Designing a minibinder against an SCP2 domain-containing protein

The starting design is a 67-residue minibinder that lays two helices, joined by a loop, against an SCP2 domain-containing protein from Gammaproteobacteria. Every structure and binding effect here comes from prediction rather than measurement.

The target sequence, which may be one domain of the protein: MDITLLLNTWQEALKDRFRSGFLPIEDTIFQFQFEAQAEAPLFLTANQQAFALFPGTHQVPTLTLFVSDHATALRLLTGEEDGMTAFMAGSYRADGNIILSQLLLYVFQQPALLQTQEVID

The starting binder: SEEERERLRRLFRLSVSFARSYAEVAELYFGELPPSPEEAAEIARFLAEMARRFAEWVLRVVRELAQ

Folding the sequences together gives this model.
């Protein structure tokens, strides 16, 4: 898939899911690297205002997620695949703060329990 | 067995990484500039849920290794 089309696909999937209220004011930089296949790396920046997607590898990412392919990474971000379960099973690796990696997934797709609590409260 | 030893090494590595990561996130949100009460409650619930899920995983691994 062309990298521009891929990033547009991710943007469309994530734009209505972004919940930035408890992210730090400064950018958090989430690097995605993909297994030995020739799937191009990309990174996501997020702060209290917005997120943005970029092709390539950032020089100083806050953390790096090593995932099998682009589709799997998007399923983790949208919550189609549960991030904590997948991480504990060893389905992907994180270099850096593993709790911060789960927070990234949380800001795009809350666990059903936390979403229910927010509705009730 | 070698499989059991590798599971134990992974359990240790993840436990250390989890504890360090938890402390770092907690310090980020509560050590420098306290968030609003609503944000603080949401972050605290998030951290508690991560800790709960990690503890359940640890107990499952320990039970499996003991068998």
């Amino acid at each position: 898939m062309d990298i521009t089309l891929l990033l547009n696909t991710w943007q469309e999937a994530l734009k209505d899911r972004f919940r930035s209220g408890f992210l730090p004011i400064e950018d958090t930089i989430f690097q995605f690297q993909f297994e030995a296949q020739a799937e191009a790396p990309l990174f996501l920046t997020a702060n209290q205002q917005a997120f943005a997607l970029f092709p390539g590898t950032h020089q100083v990412p806050t953390l790096t997620l090593f995932v099998s392919d682009h589709a799997t990474a998007l399923r983790l971000l949208t919550g189609e695949e549960d991030g904590m379960t997948a991480f504990m099973a060893g389905s992907y690796r994180a270099d850096g703060n593993i709790i911060l990696s789960q927070l990234l997934l949380y800001v795009f797709q809350q666990p059903a329990l936390l979403q229910t609590q927010e509705v009730i409260d | 067995s070698e499989e059991e030893r590798e599971r134990l090494r992974r359990l240790f590595r993840l436990s250390v990484s989890f504890a360090r990561s938890y402390a770092e996130v907690a310090e980020l949100y509560f050590g420098e500039l306290p968030p609003s009460p609503e944000e603080a409650a949401e972050i605290a619930r998030f951290l508690a849920e991560m800790a709960r899920r990690f503890a359940e995983w640890v107990l499952r691994v320990v039970r499996e290794l003991a068998q």

On the binder's first helix, R10 hydrogen-bonds to the backbone of target F87 and M88. Binder F18, S21, E24 and V25 gather around target N97, I98 and I99, while binder Y29 touches target F22 and L103 and hydrogen-bonds to the F22 backbone.

On the second helix, E42 and R53 form salt bridges with target R19 and D82, respectively. Binder F46 rests against target I99, Q102, L103 and Y106, and binder F54 and W57 cover target M88. Every swap is in the binder, and each mutant is made from, and compared with, the best design so far.

1. Do Y29R and L47Q together weaken binding? Yes, predicted binding falls sharply. The mutant cannot be placed reliably on the target, so there are no new contacts to read. A charged side chain replaces the ring beside target F22 and L103, and a polar amide replaces a leucine that only grazes target I99. That leucine may help hold the binder's helices together, but this pair cannot assign blame.

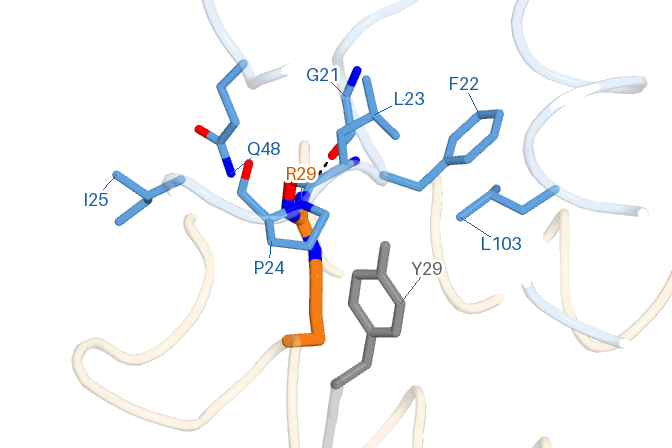
Y29R is shown near target F22, P24 and L103, with the old side chain gray, the new one orange and target residues blue. In every panel, a dashed line is a polar contact in that particular model; the discussion ignores those that don't recur across predictions.

2. Does Y29M weaken or strengthen binding to the target? It weakens it, in the prediction. Methionine still lies against target F22 and L103 but has no hydroxyl to offer the F22 backbone. Farther away, binder R10 loses its bonds to target F87 and M88, and binder L14 leaves F87. The missing hydroxyl may matter, although those distant losses could contribute too.

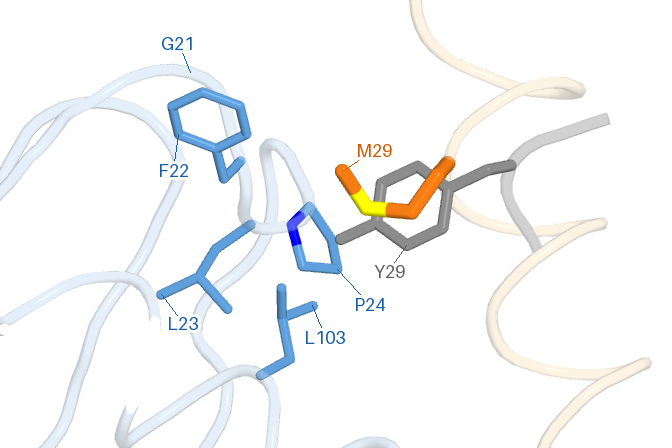
Y29M is shown with target F22, L23, P24 and L103.

3. Would you expect Y29I with E39H to damage binding? It doesn't; computed binding is stable. Isoleucine gives up tyrosine's hydrogen bond and only brushes target F22, P24 and L103. Meanwhile, where glutamate scarcely reaches target G21, histidine settles against G21 and F22 and hydrogen-bonds to the backbone of target S20. A gain may be offsetting a loss. The starting design remains the best so far.

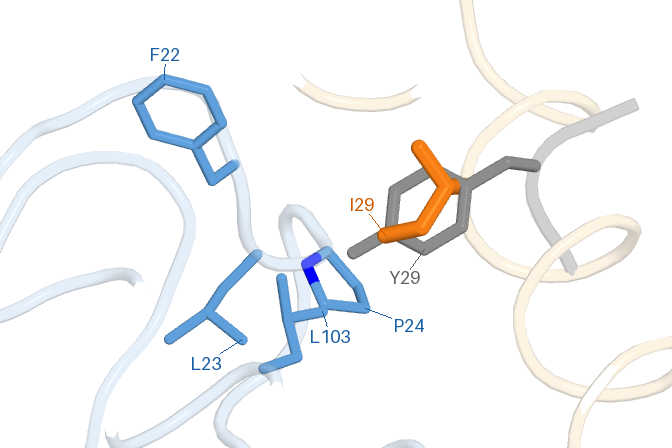
Y29I appears beside target F22, L23, P24 and L103.

4. Does combining R10M and F46Y weaken binding? Yes, it is predicted to do so severely, and no dependable bound arrangement emerges. Methionine cannot reproduce arginine's hydrogen bonds to the backbone of target F87 and M88, and tyrosine brings a hydroxyl to the largely nonpolar patch around target I99 and L103. Either swap, or both, could be responsible.

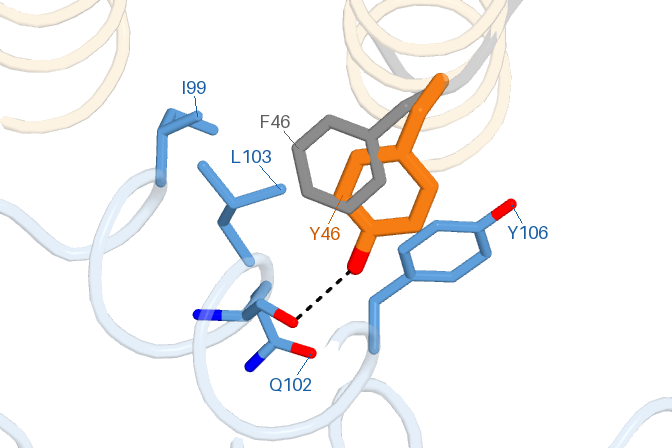
F46Y is shown with target I99, Q102, L103 and Y106.

5. Do I43W and R53W weaken or strengthen binding? They greatly weaken modelled binding, leaving the binder's placement uncertain. Originally the isoleucine touches target F22, while the arginine pairs with target D82, leans on M84 and hydrogen-bonds to T85. Tryptophan cannot form that salt bridge, and its bulk may be hard to fit at either site.

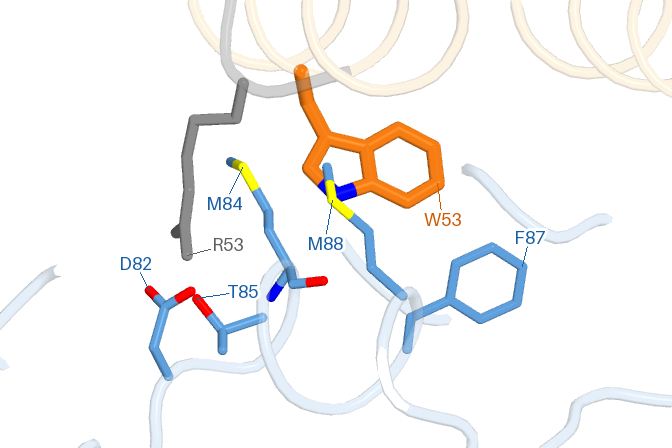
R53W appears near target D82, M84, T85 and M88.

6. Does pairing S17Q with S21D damage binding? It doesn't; predicted binding improves. The longer glutamine rests against target I98, which serine only skims. Aspartate preserves the hydrogen bonds that position 21 makes with target N97 and the I98 backbone, and adds close contact with I98. Elsewhere, binder Y29 gains a bond to the backbone of target L23, and binder M50 leaves target I99. Fuller coverage of I98 plausibly helps, though neither swap can claim the credit alone. Both are carried forward in the new best design so far.

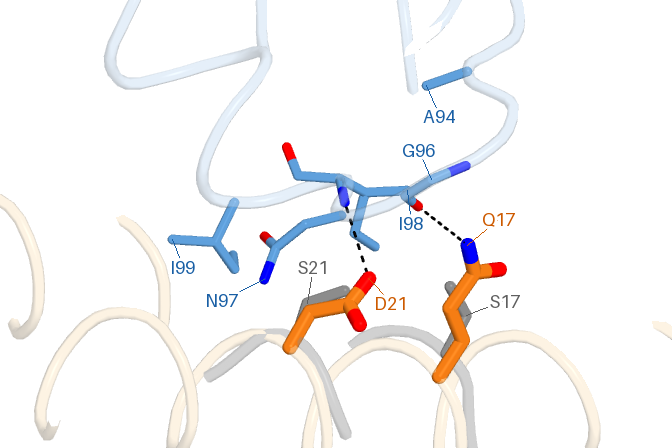
S17Q and S21D are shown with target G96, N97, I98 and I99.

7. Does Y29R on its own weaken binding? No, predicted binding looks unaffected. Arginine loses contact with target L103 but lies along F22 and L23, and it bonds to the backbone of target G21 and F22 instead of F22 and L23. It seems able to replace tyrosine as a hydrogen-bond donor. That casts suspicion on L47Q in the first mutant, although the surrounding design has since changed. Tyrosine stays.

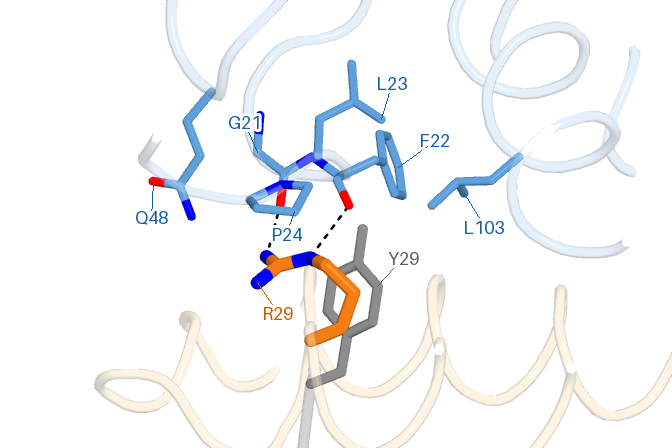
Y29R appears with target G21, F22, L23 and L103.

8. Does L28N weaken or strengthen binding? Neither; it is steady in the model. In the best design so far, this leucine only grazes target P24, and asparagine makes no lasting contact with the target. There appears to be little to lose at this edge of the interface, and the swap is not kept.

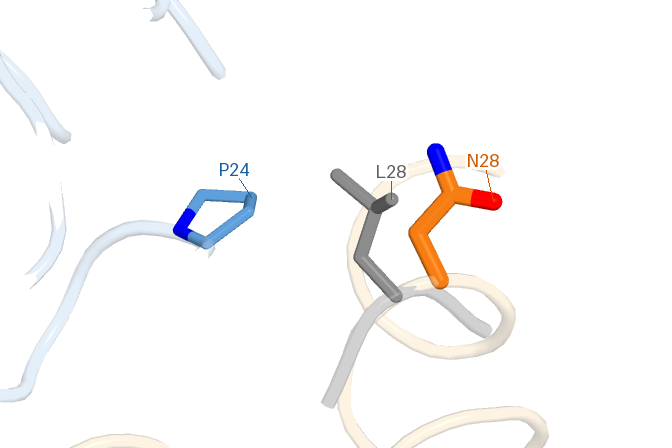
L28N is shown near target P24.

9. Would Y29H damage binding to the target? It wouldn't; binding is expected to hold. Histidine gives up tyrosine's snug contact with target F22 and L103 and its bond to the L23 backbone, yet keeps the bond to the F22 backbone. Tyrosine, arginine and histidine all make that bond and methionine does not, which suggests it matters more than touching L103. With no gain, tyrosine again stays.

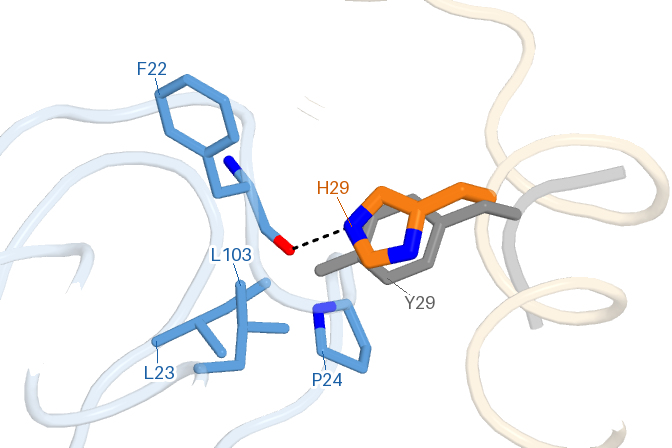
Y29H is shown beside target F22, L23, P24 and L103.

10. Does F46M weaken binding? No, computed binding is much the same. Methionine holds on to target L103 and Y106 while letting go of I99 and Q102. Other contacts shift both ways: binder Y22 reaches target I99 and binder M50 reaches target M84, for instance, while binder F18 leaves target I98. A flexible nonpolar chain may let the interface adjust, but phenylalanine is retained.

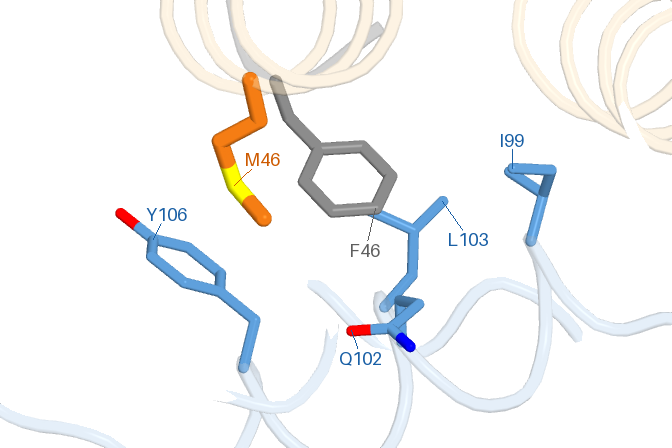
F46M appears with target I99, Q102, L103 and Y106.

11. Does P35L weaken or strengthen binding? It strengthens it, by prediction. Neither proline nor leucine makes steady contact with the target from this loop position, and binder Y29 actually loses its bond to the backbone of target L23, so the contacts do not explain the gain. Perhaps removing proline's rigid ring lets the loop position the helices more comfortably. P35L joins the best design so far.

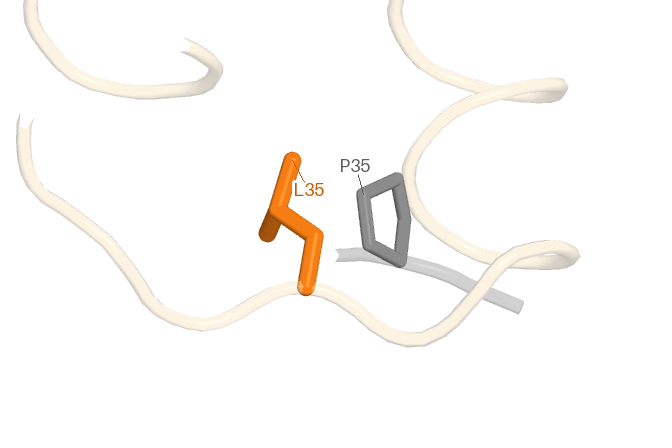
P35L is shown with no target residue close enough to be drawn.

12. Does E24T damage binding to the target? It doesn't; modelled binding is stable. Glutamate hydrogen-bonds from the first helix to target N97, which the shorter threonine hardly reaches. That bond seems dispensable, possibly because binder D21 also engages N97. The swap is left behind.

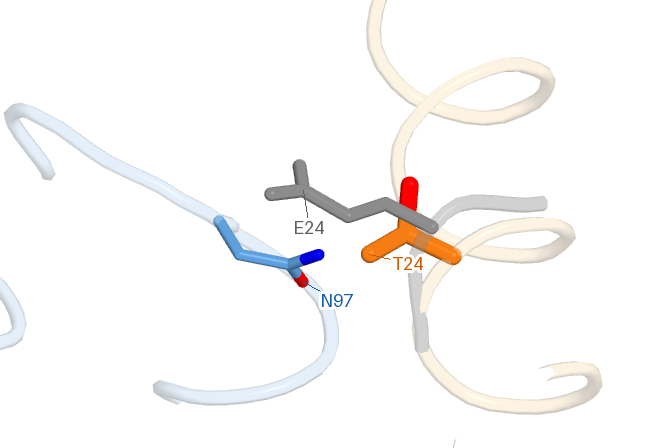
E24T appears next to target N97.

13. Does F46I weaken binding? Yes, in the prediction it does. Isoleucine keeps target L103 and Y106, adds F22, and loses I99 and Q102. Methionine loses the same partners without penalty, so that alone is no explanation. Here, although binder M50 gains target I99 and L103, binder R10 loses its bonds to target F87 and M88, and binder E42 its bond to target Y106. Isoleucine branches close to the backbone and may shift how the helices sit. Phenylalanine stays.

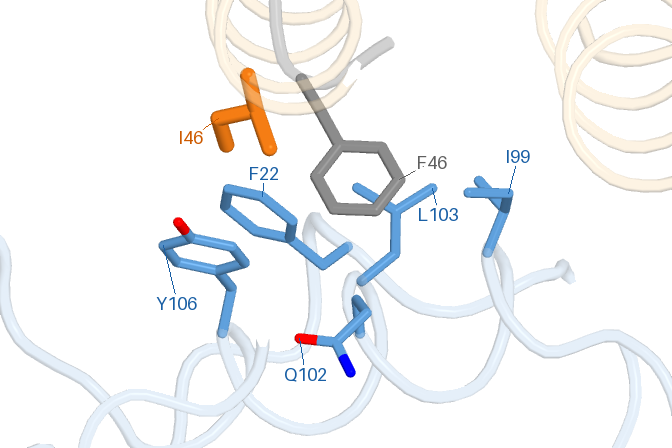
F46I is shown with target F22, I99, Q102, L103 and Y106.

14. Does E39I weaken or strengthen binding to the target? It strengthens predicted binding. Early in the second helix, glutamate's hydrogen bond to target Q48 gives way to isoleucine nestling against target G21 and F22. Covering this loop and its aromatic ring with a nonpolar side chain is probably worth more than the polar bond. Although binder R10 loses its bond to the backbone of target F87, this mutant becomes the best design so far.

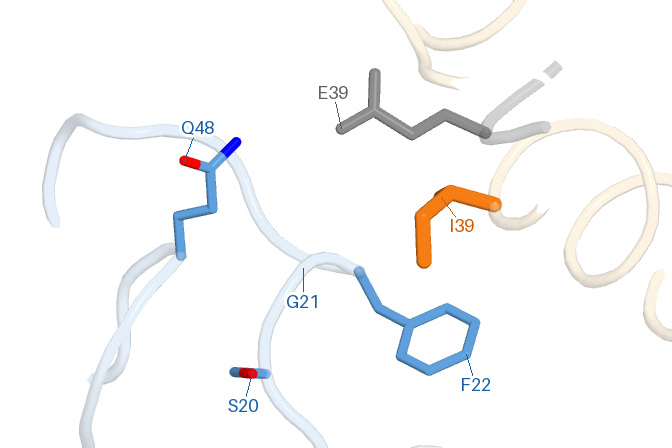
E39I appears with target S20, G21, F22 and Q48.

15. Would you expect F54D to damage binding? It does; computed binding suffers badly. Phenylalanine lies against target M84 and M88, whereas aspartate makes only glancing contact with them and with I99. Binder F18 shifts from target I99 toward F87 and M88, and binder R10 loses its bond to M88. A short, charged side chain is probably a poor partner for these greasy methionines, and it may also destabilize the second helix. The swap is dropped.

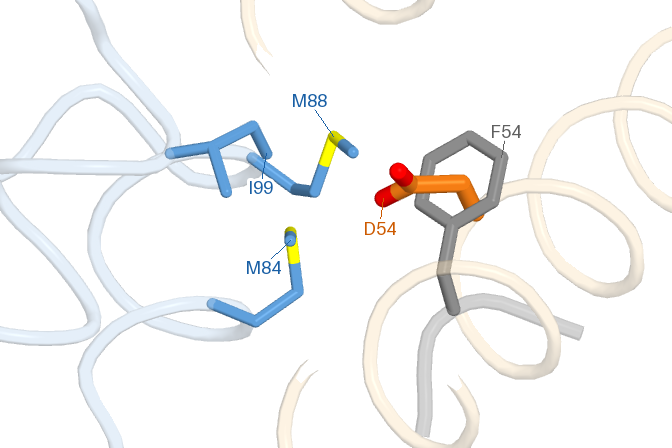
F54D is shown near target M84, M88 and I99.

16. Does R53Q weaken binding? No, predicted binding is essentially unchanged. Glutamine stays against target M84 but forfeits the salt bridge to D82 and the hydrogen bond to T85. Those polar links appear optional, so their loss alone is unlikely to explain the fifth mutant's collapse. Arginine is retained.

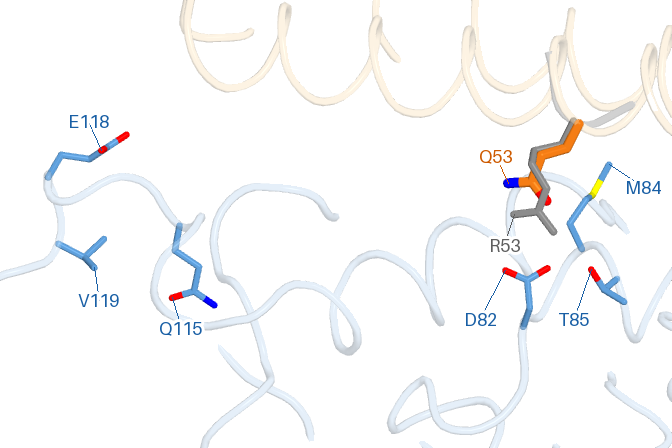
R53Q appears with target D82, M84 and T85.

The best design overall carries S17Q, S21D, P35L and E39I, and it is predicted to bind far better than the starting design.

Its sequence: SEEERERLRRLFRLSVQFARDYAEVAELYFGELPLSPEIAAEIARFLAEMARRFAEWVLRVVRELAQ

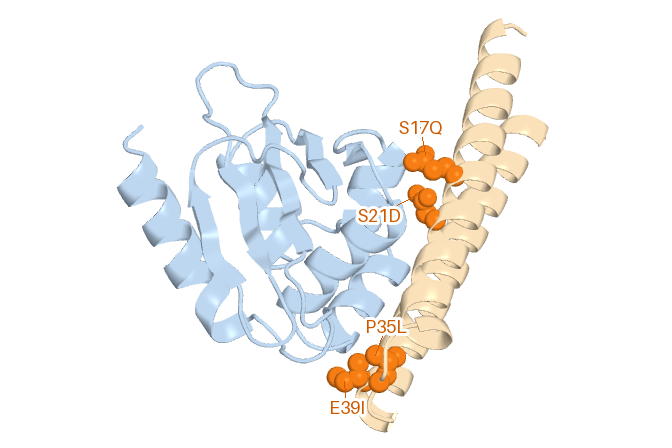
The final complex is shown with the target pale blue, the binder pale orange and the side chains that differ from the start as orange spheres.

So what does this target want from a binder? The predictions favor broad nonpolar coverage: binder F54 against target M84 and M88, phenylalanine or flexible methionine at binder position 46 against target L103 and Y106, and isoleucine at binder position 39 against target G21 and F22. They also favor binder Q17 and D21 together around target I98, a side chain at binder position 29 that can hydrogen-bond to the backbone of target F22, and leucine over proline at position 35 in the binder's loop.

Binder positions 24, 28 and 53 tolerate the neutral polar replacements tried. The predictions argue against aspartate at 54, isoleucine at 46 and methionine at 29. They also disfavor Y29R with L47Q, R10M with F46Y, and I43W with R53W, though only as pairs.